Mutating an antibody Fv against a cyanobacterial DUF2283 protein

The target is a DUF2283 domain-containing protein from Cyanobacteriota, possibly one domain of a longer chain. Its site spans several strands and their connecting loops, mixing hydrophobic side chains with acidic ones. All structures and binding effects here are computed, not measured, and could be mistaken.

Target sequence: MRIQYFPETDTLAIELSGRAVVETEAITEDLILDYDDQGKVVAITLDNYSKNVDRGDLEVLTMPLLGVQAA

Starting Fv: VH: EVQLVESGAEVKKPGSSVKVSCKASGGSSIIRGITWVRQAPGQGLEWVGGFYRVYGSANYAQKFQGRVTITADESTSTAYMELTSLTSEDTAVYYCARIPSVFTNYFYPWGQGTLVTVSS VL: DIQLTQSPSSLSASVGDRVTITCQASQDISNYLNWYQQKPGKAPNLLIYDADKLHTGVPSRFRGSGSGTDFTFTISSLQPEDIATYYCQQGYEEPWTFGQGTRLEIK

Backbone model:
């Protein structure tokens, strides 16, 4: 899972899976979901992040034994 | 299913400009990223530049820096590439291609291509 | 800029043959290599992304492998409709670059 913030547009992007995006749905003007060919969510985009989400701490409460490496 | 449709073929004189449009339709037509790739007759593929929604701006291959402008109009789901100071070496088919999502590093789908011919 | 070199530049093969095309990157690009098919008079079309992942709707006879600098594209059993030029493209860093192409003909 990758998470990146783009300050240029105040956008938070989350990649849940590396599978190809087949369909994209704008749930709202500021919330976009990307889906694979089986209908699973593979990415989430939150536009206007600081205006729509309370800026609390982001905590990742996982411990992937095989996936923890420095990029 | 998203489709990209480009504007028609153009014949231009050296020193002039060309502006090619790329309209997204069908499926989700949201422009998250659009890239432009050209192909001279009988040659390979060459990246020109791309527009990225998350940056709100375009990046260009250094070869085209200063001569190319890539923009996107979200209200019409249309991207544009304008190339100035044309020479005969700019004769090519110009393809637009979608960058499907923020983390995507491949191009799908592609437009049908726009032939730009630069001749005196 | 990351240079991609494809081998061979062209080849001719019979229906049913196994076809292999290689792509070599001038630096380590992890698995960020994509493969496209371009049929005569048509736009390129994505076949394989991230070195070994088959794009939706692409026939299973197409396969990719490799990482780092050395990548391979394989057609397990060549079909008449596979007449095309094949391109690799690196997705590691801008400027995005393509291999020079491999033209595939059917005997």
């Amino acid at each position: 899972m990758r998470i990146q913030y783009f300050p240029e547009t105040d956008t938070l992007a989350i990649e849940l899976s590396g599978r190809a995006v087949v369909e994209t749905e704008a749930i709202t003007e500021d919330l976009i979901l990307d889906y694979d060919d089986q209908g699973k969510v593979v990415a989430i985009t939150l536009d206007n992040y600081s205006k729509n989400v309370d800026r609390g701490d982001l905590e990742v409460l996982t411990m992937p034994l095989l996936g923890v490496q420095a990029a | 299913e998203v489709q990209l449709v480009e504007s028609g073929a153009e014949v231009k004189k050296p020193g002039s400009s060309v502006k090619v449009s790329c309209k997204a339709s069908g499926g989700s037509s949201i422009i998250r990223g659009i890239t432009w790739v050209r192909q001279a007759p009988g040659q390979g593929l060459e990246w020109v530049g791309g527009f990225y929604r998350v940056y709100g701006s375009a990046n260009y291959a250094q070869k085209f820096q200063g001569r190319v402008t890539i923009t996107a109009d979200e209200s019409t789901s249309t991207a544009y590439m304008e190339l100035t100071s044309l020479t005969s070496e700019d004769t090519a088919v110009y393809y637009c291609a979608r960058i499907p999502s923020v983390f995507t590093n491949y191009f799908y789908p592609w437009g049908q291509g726009t032939l730009v011919t630069v001749s005196s | 800029d990351i240079q991609l070199t494809q081998s061979p530049s062209s080849l001719s093969a019979s229906v049913g043959d196994r076809v292999t095309i290689t792509c070599q990157a001038s630096q380590d690009i992890s698995n960020y290599l994509n493969w496209y098919q371009q049929k005569p008079g048509k736009a390129p079309n994505l076949l394989i992304y991230d070195a070994d992942k088959l794009h939706t709707g692409v026939p299973s006879r197409f396969r990719g492998s490799g990482s780092g600098t050395d990548f391979t594209f394989t057609i397990s059993s060549l079909q008449p409709e596979d007449i095309a030029t094949y391109y690799c493209q690196q997705g590691y860093e801008e400027p995005w670059t393509f291999g020079q192409g491999t033209r595939l003909e059917i005997k």

Numbering is sequential along each chain. Binder residues are marked HC (heavy chain) or LC (light chain), and unmarked residues are the target's. Each round mutates the template, the best design so far.

Round 1 makes HC Tyr55Asp + Tyr106Phe. HC Tyr55 packs against Phe6 and Glu8, while HC Tyr106 rests on Ala20 and hydrogen-bonds to the Val21 backbone. The prediction is a large loss in affinity. No reliable pose emerges, but aspartate may be repelled by Glu8, and phenylalanine lacks the hydrogen-bonding hydroxyl.

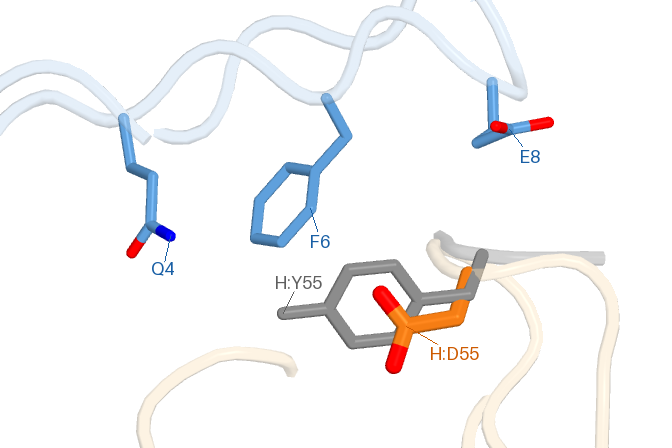
HC Tyr55Asp near Gln4, Phe6 and Glu8, with the old side chain gray, the new one orange and target residues blue. The close-ups each come from a single predicted structure, whose polar contacts are dashed; a bond that most other predictions lack is treated as absent in the text.

Round 2 pairs HC Phe103Tyr + LC Tyr49Gln. HC Phe103 lies against Arg2, Gln4, Ala13, Ile14 and Glu15; LC Tyr49 covers Arg19 and Ala20, hydrogen-bonding to the latter's backbone. This variant is predicted to be a weaker binder than the template. Its pose is uncertain, though an added hydroxyl could crowd the first site and glutamine offers less surface at the second.

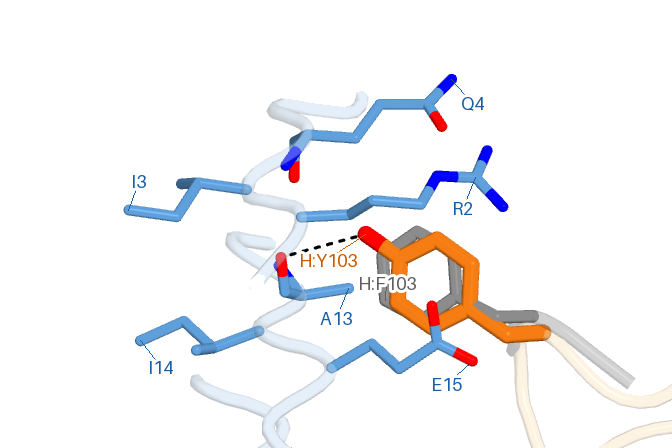
HC Phe103Tyr beside Arg2, Gln4, Ala13, Ile14 and Glu15.

Round 3 combines HC Arg53Gly + HC Phe103Tyr + LC Thr56Arg. HC Arg53 forms a salt bridge with Asp47, and LC Thr56 touches Val22 and hydrogen-bonds to Asp37. The combination reads as a predicted loss for binding. The complex cannot be placed confidently; removing the salt bridge is one plausible cost.

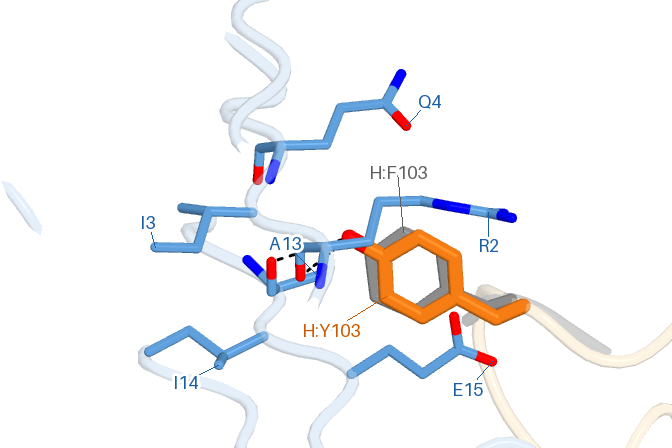
HC Phe103Tyr with Arg2, Gln4 and Ala13 to Glu15.

Round 4 introduces HC Ser28Asp + Val54Ile + Tyr106Phe. HC Ser28 hydrogen-bonds to the Thr24 backbone, and HC Val54 packs on Phe6 while its backbone bonds to Thr9. Modelled binding strength seems far lower than the template's. There is no dependable pose, but the missing HC Tyr106 hydroxyl, shared with round 1, is a suspect.

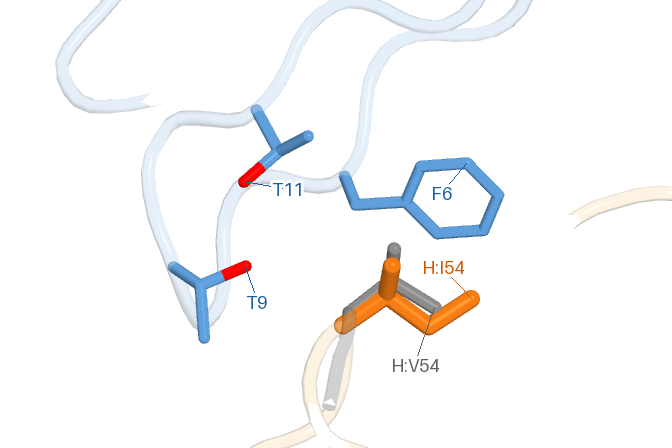
HC Val54Ile near Phe6, Thr9 and Thr11.

Round 5 makes HC Ser28Lys + Arg98Lys + Phe103Ile, changing two neighbours of Thr24 (HC Arg98 only grazes it) and the ring over Ala13. With these included, the binder is expected to underperform the template badly. The pose is unresolved; branched isoleucine may cover the strands less well than a flat ring.

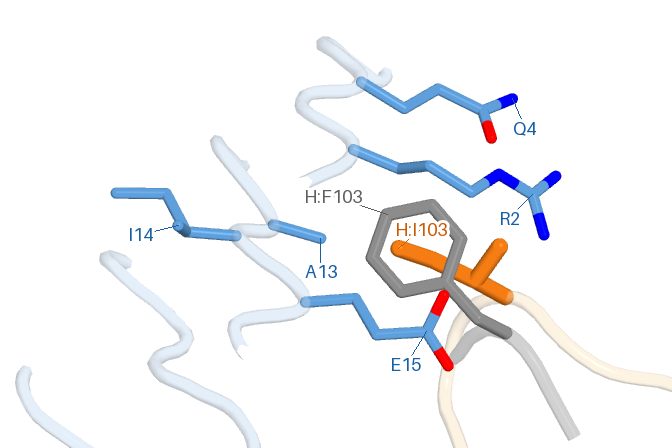
HC Phe103Ile among Arg2, Gln4, Ala13, Ile14 and Glu15.

Round 6 tests HC Pro100Glu alone, at a CDR-H3 residue that packs against Val21. The binder's predicted hold on the target is weaker. No trustworthy pose results, but glutamate probably suits valine poorly, and the loop loses proline's rigidity.

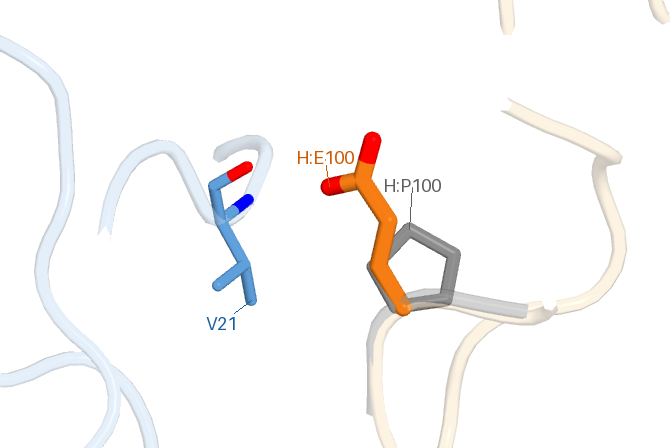
HC Pro100Glu next to Val21.

Round 7 makes HC Tyr55Phe + Phe103Ile + Tyr106Met, altering the rings that meet Phe6, Ala13 and Ala20, respectively. The computed result is a large loss in affinity. Without a settled pose the cause is open, though hydrophobicity alone seems not to replace the original shapes and hydroxyls.

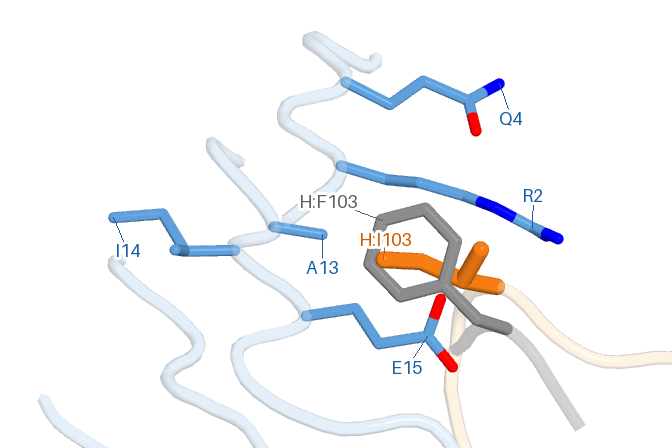
HC Phe103Ile against Arg2, Gln4 and Ala13 to Glu15.

Round 8 joins HC Arg53His + HC Val102Tyr + LC His55Trp. Besides the Asp47 salt bridge, this affects HC Val102, which sits on Phe6 and Ala13, and LC His55, which brushes Ala20. The variant is modelled as a weaker binder. Its placement is unclear; histidine is mostly uncharged, and tyrosine may overfill valine's space.

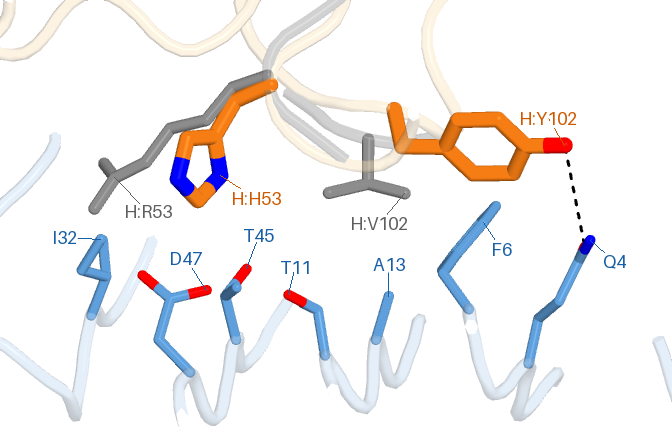
HC Val102Tyr and Arg53His near Phe6, Ala13 and Asp47.

Round 9 pairs HC Ser28His + Tyr55Asp, at the contacts with Thr24 and with Phe6 and Glu8. This amounts to a predicted loss for binding. Again no firm pose is available, and trading a ring for an acid beside Glu8 remains a likely liability.

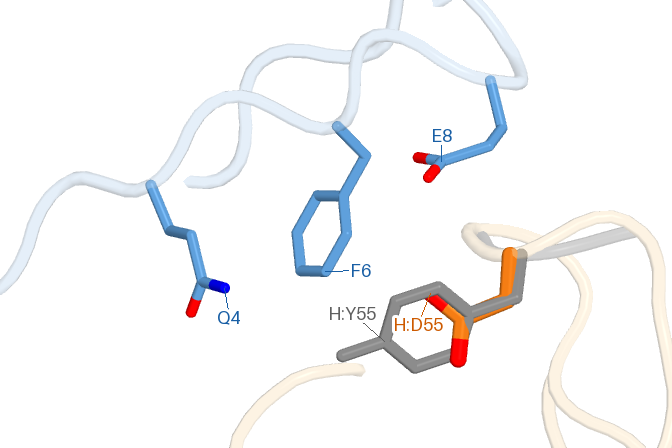
HC Tyr55Asp beside Gln4, Phe6 and Glu8.

Round 10 tests HC Phe107Gln, at a CDR-H3 position with no persistent target contact. Predicted binding strength seems level with the template's. Glutamine likewise stays off the target, which probably explains the tolerance, although LC Thr56 loses its packing on Asp37. The mutation is not kept.

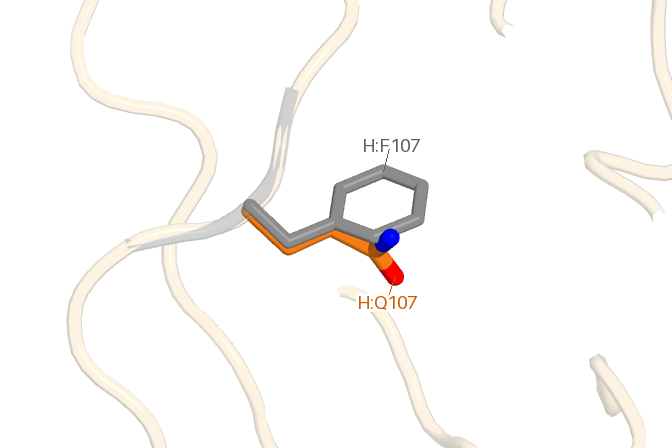
HC Phe107Gln, with no target residue close enough to draw.

Round 11 combines HC Arg32His + LC Tyr32Glu. HC Arg32 packs on Ile32, forms a salt bridge with Asp34 and hydrogen-bonds to Thr45; LC Tyr32 skims Arg2. With both included, the binder is expected to outbind the template, and it becomes the new one. The histidine touches Thr24 and hydrogen-bonds to Asp34, while the glutamate makes no lasting contact. HC Ile31 gains packing on Thr24 and Ile32, and HC Ser101 on Val21, whereas HC Ser28 and HC Ile30 lose theirs on Thr24 and Ala26. A shorter polar side chain may let CDR-H1 settle better, though neither mutation is tested alone.

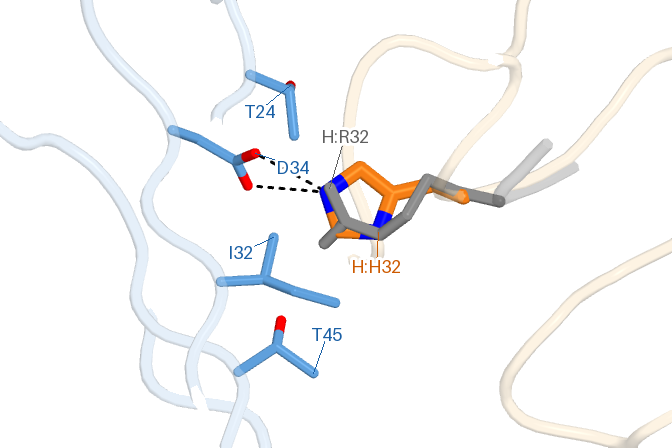
HC Arg32His among Thr24, Ile32, Asp34 and Thr45.

Round 12 makes HC Arg53His + Phe103Gln, at the Asp47 salt bridge and the broad contact around Ala13. The modelled hold on the target is weaker. Histidine manages a hydrogen bond to Asp47, but glutamine merely grazes Gln4, so reduced charge pairing and lost packing probably both matter.

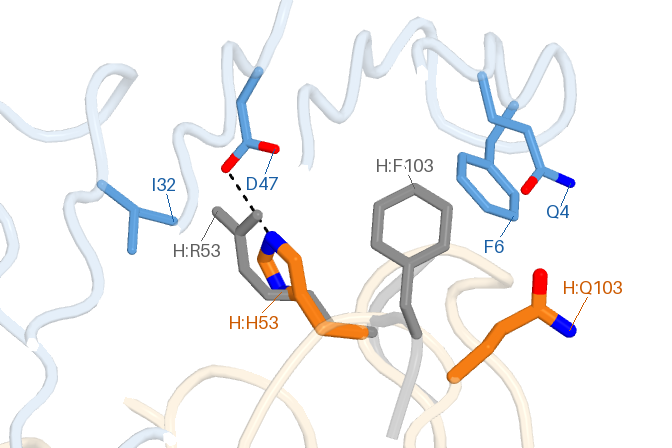
HC Phe103Gln and Arg53His near Gln4, Phe6, Ile32 and Asp47, with the old binder laid onto the new pose.

Round 13 introduces HC His32Leu + Tyr106Arg, replacing hydrogen-bond partners of Asp34 and the Val21 backbone. The prediction is a large loss in affinity. The pose shifts: leucine packs on Ile32, arginine bonds to the Gly18 backbone, and the packing gained by HC Ile31 and HC Ser101 disappears. New contacts from HC Ser28 and HC Ile30 apparently cannot compensate for the lost anchors.

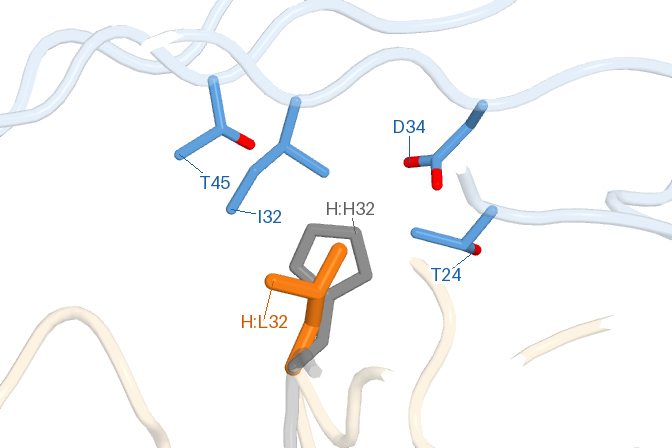
HC His32Leu near Thr24, Ile32, Asp34 and Thr45.

Round 14 tests HC Ser101Gly, where serine touches Val21 and hydrogen-bonds to Asp34. This variant is predicted to be a stronger binder and becomes the template. Glycine hardly reaches Asp34, but HC Tyr106 regains packing on Ala20. Perhaps the extra room and backbone freedom seat CDR-H3 better, with HC His32 still available to Asp34.

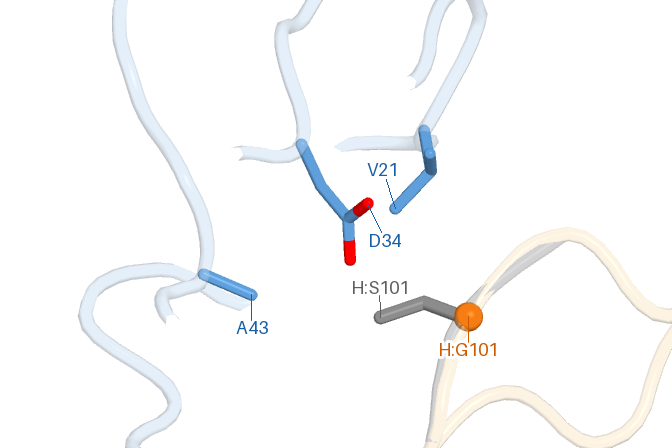
HC Ser101Gly beside Val21, Asp34 and Ala43.

Round 15 pairs HC Phe103Gly + Tyr106Glu, removing the rings on the Ala13 patch and on Ala20 and Val21. This reads as a heavy predicted loss for binding. Neither replacement keeps a steady contact, HC Pro100 leaves Val21, and LC Thr56 loses its hydrogen bond to Asp37. The rings probably support the wider interface.

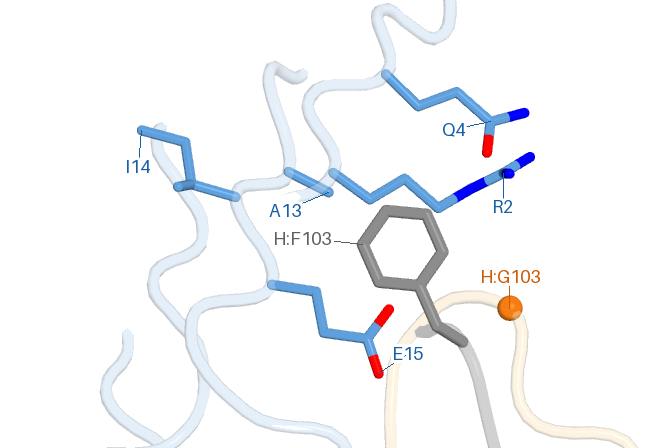
HC Phe103Gly with Arg2, Gln4, Ala13, Ile14 and Glu15.

Round 16 tests LC Thr56Asp, where threonine packs against Asp37 and hydrogen-bonds to it. Computed binding strength seems lower than the template's. The new aspartate still touches Asp37, but the hydrogen bond gives way to two adjacent negative charges, which likely repel.

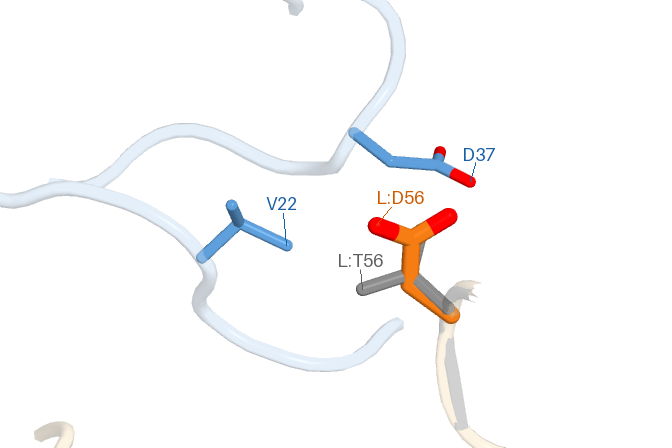
LC Thr56Asp near Val22 and Asp37.

Round 17 combines HC Ile30Phe + HC Gly56Asp + LC His55Phe. HC Ile30 now has no stable contact, HC Gly56 grazes Thr9, and LC His55 brushes Ala20. With all three included, the binder is expected to outbind the template, which it replaces. LC Phe55 packs on Ala20 and Val22, while the HC positions gain no contacts. A nonpolar ring on this hydrophobic loop is the likeliest explanation, although its effect is not isolated.

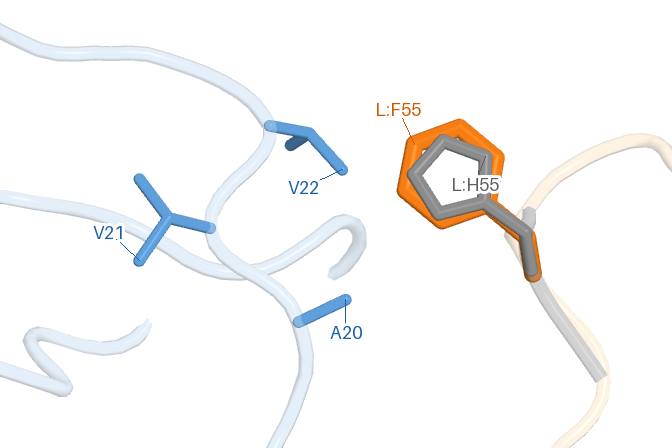
LC His55Phe beside Ala20, Val21 and Val22.

Round 18 tests HC Ser28Asp, where serine packs on Thr24 and bonds to its backbone. The predicted hold on the target is essentially unchanged, and the template stays. Aspartate touches Thr24 and bonds to the Ala26 backbone but lies against the like-charged Glu25, and HC Phe30 takes over the packing on Thr24 and Ile32 from HC Ile31. Gains and costs seem to cancel.

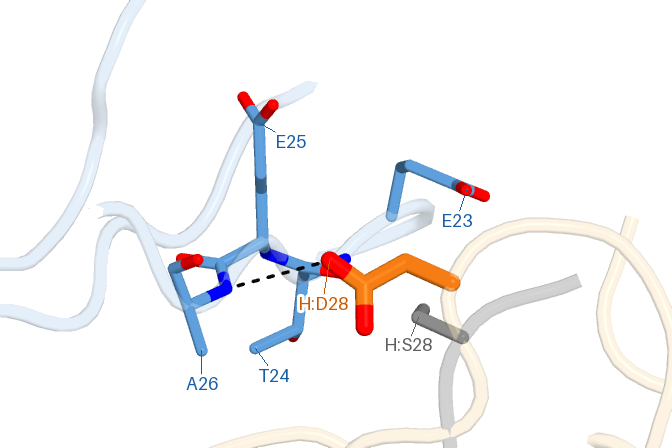
HC Ser28Asp along Glu23, Thr24, Glu25 and Ala26.

The best design is the round 17 template, carrying HC Ile30Phe + Arg32His + Gly56Asp + Ser101Gly and LC Tyr32Glu + His55Phe. It is predicted to bind far better than the starting Fv, with moderate confidence in the modelled interface.

Final Fv: VH: EVQLVESGAEVKKPGSSVKVSCKASGGSSFIHGITWVRQAPGQGLEWVGGFYRVYDSANYAQKFQGRVTITADESTSTAYMELTSLTSEDTAVYYCARIPGVFTNYFYPWGQGTLVTVSS VL: DIQLTQSPSSLSASVGDRVTITCQASQDISNELNWYQQKPGKAPNLLIYDADKLFTGVPSRFRGSGSGTDFTFTISSLQPEDIATYYCQQGYEEPWTFGQGTRLEIK

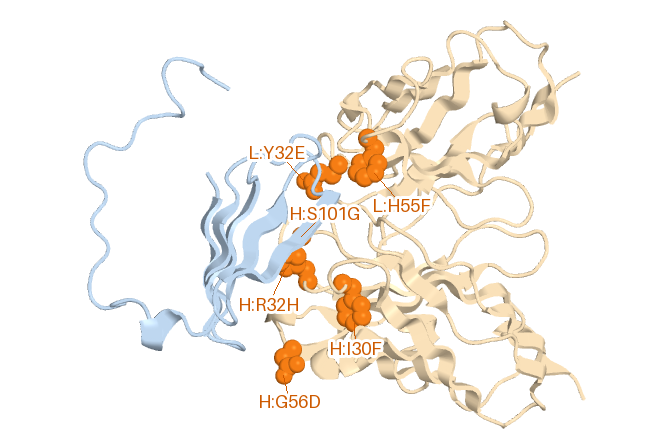
The final complex, target pale blue and binder pale orange, with side chains that differ from the start as orange spheres.

The predictions favor an interface built on two CDR-H3 rings: HC Phe103 across the strands around Ala13, and HC Tyr106 on Ala20, bonding to the Val21 backbone. Every variant altering either fares worse, although always alongside other mutations. HC Val54, HC Tyr55 and HC Val102 supply nonpolar cover for Phe6, while HC Pro100, LC Tyr49 and LC Phe55 line the stretch from Arg19 to Val22. Glycine is preferred to serine at HC 101.

The target's acids appear to want distinct partners: HC Arg53 for Asp47, the compact HC His32 for Asp34, and the hydroxyl of LC Thr56 for Asp37. HC 28 and HC 107 each tolerate a polar substitution without benefit. The predictions argue against stripping the aromatic anchors, replacing HC Pro100 with glutamate, or placing an acid beside Asp37 or, less certainly, Glu8.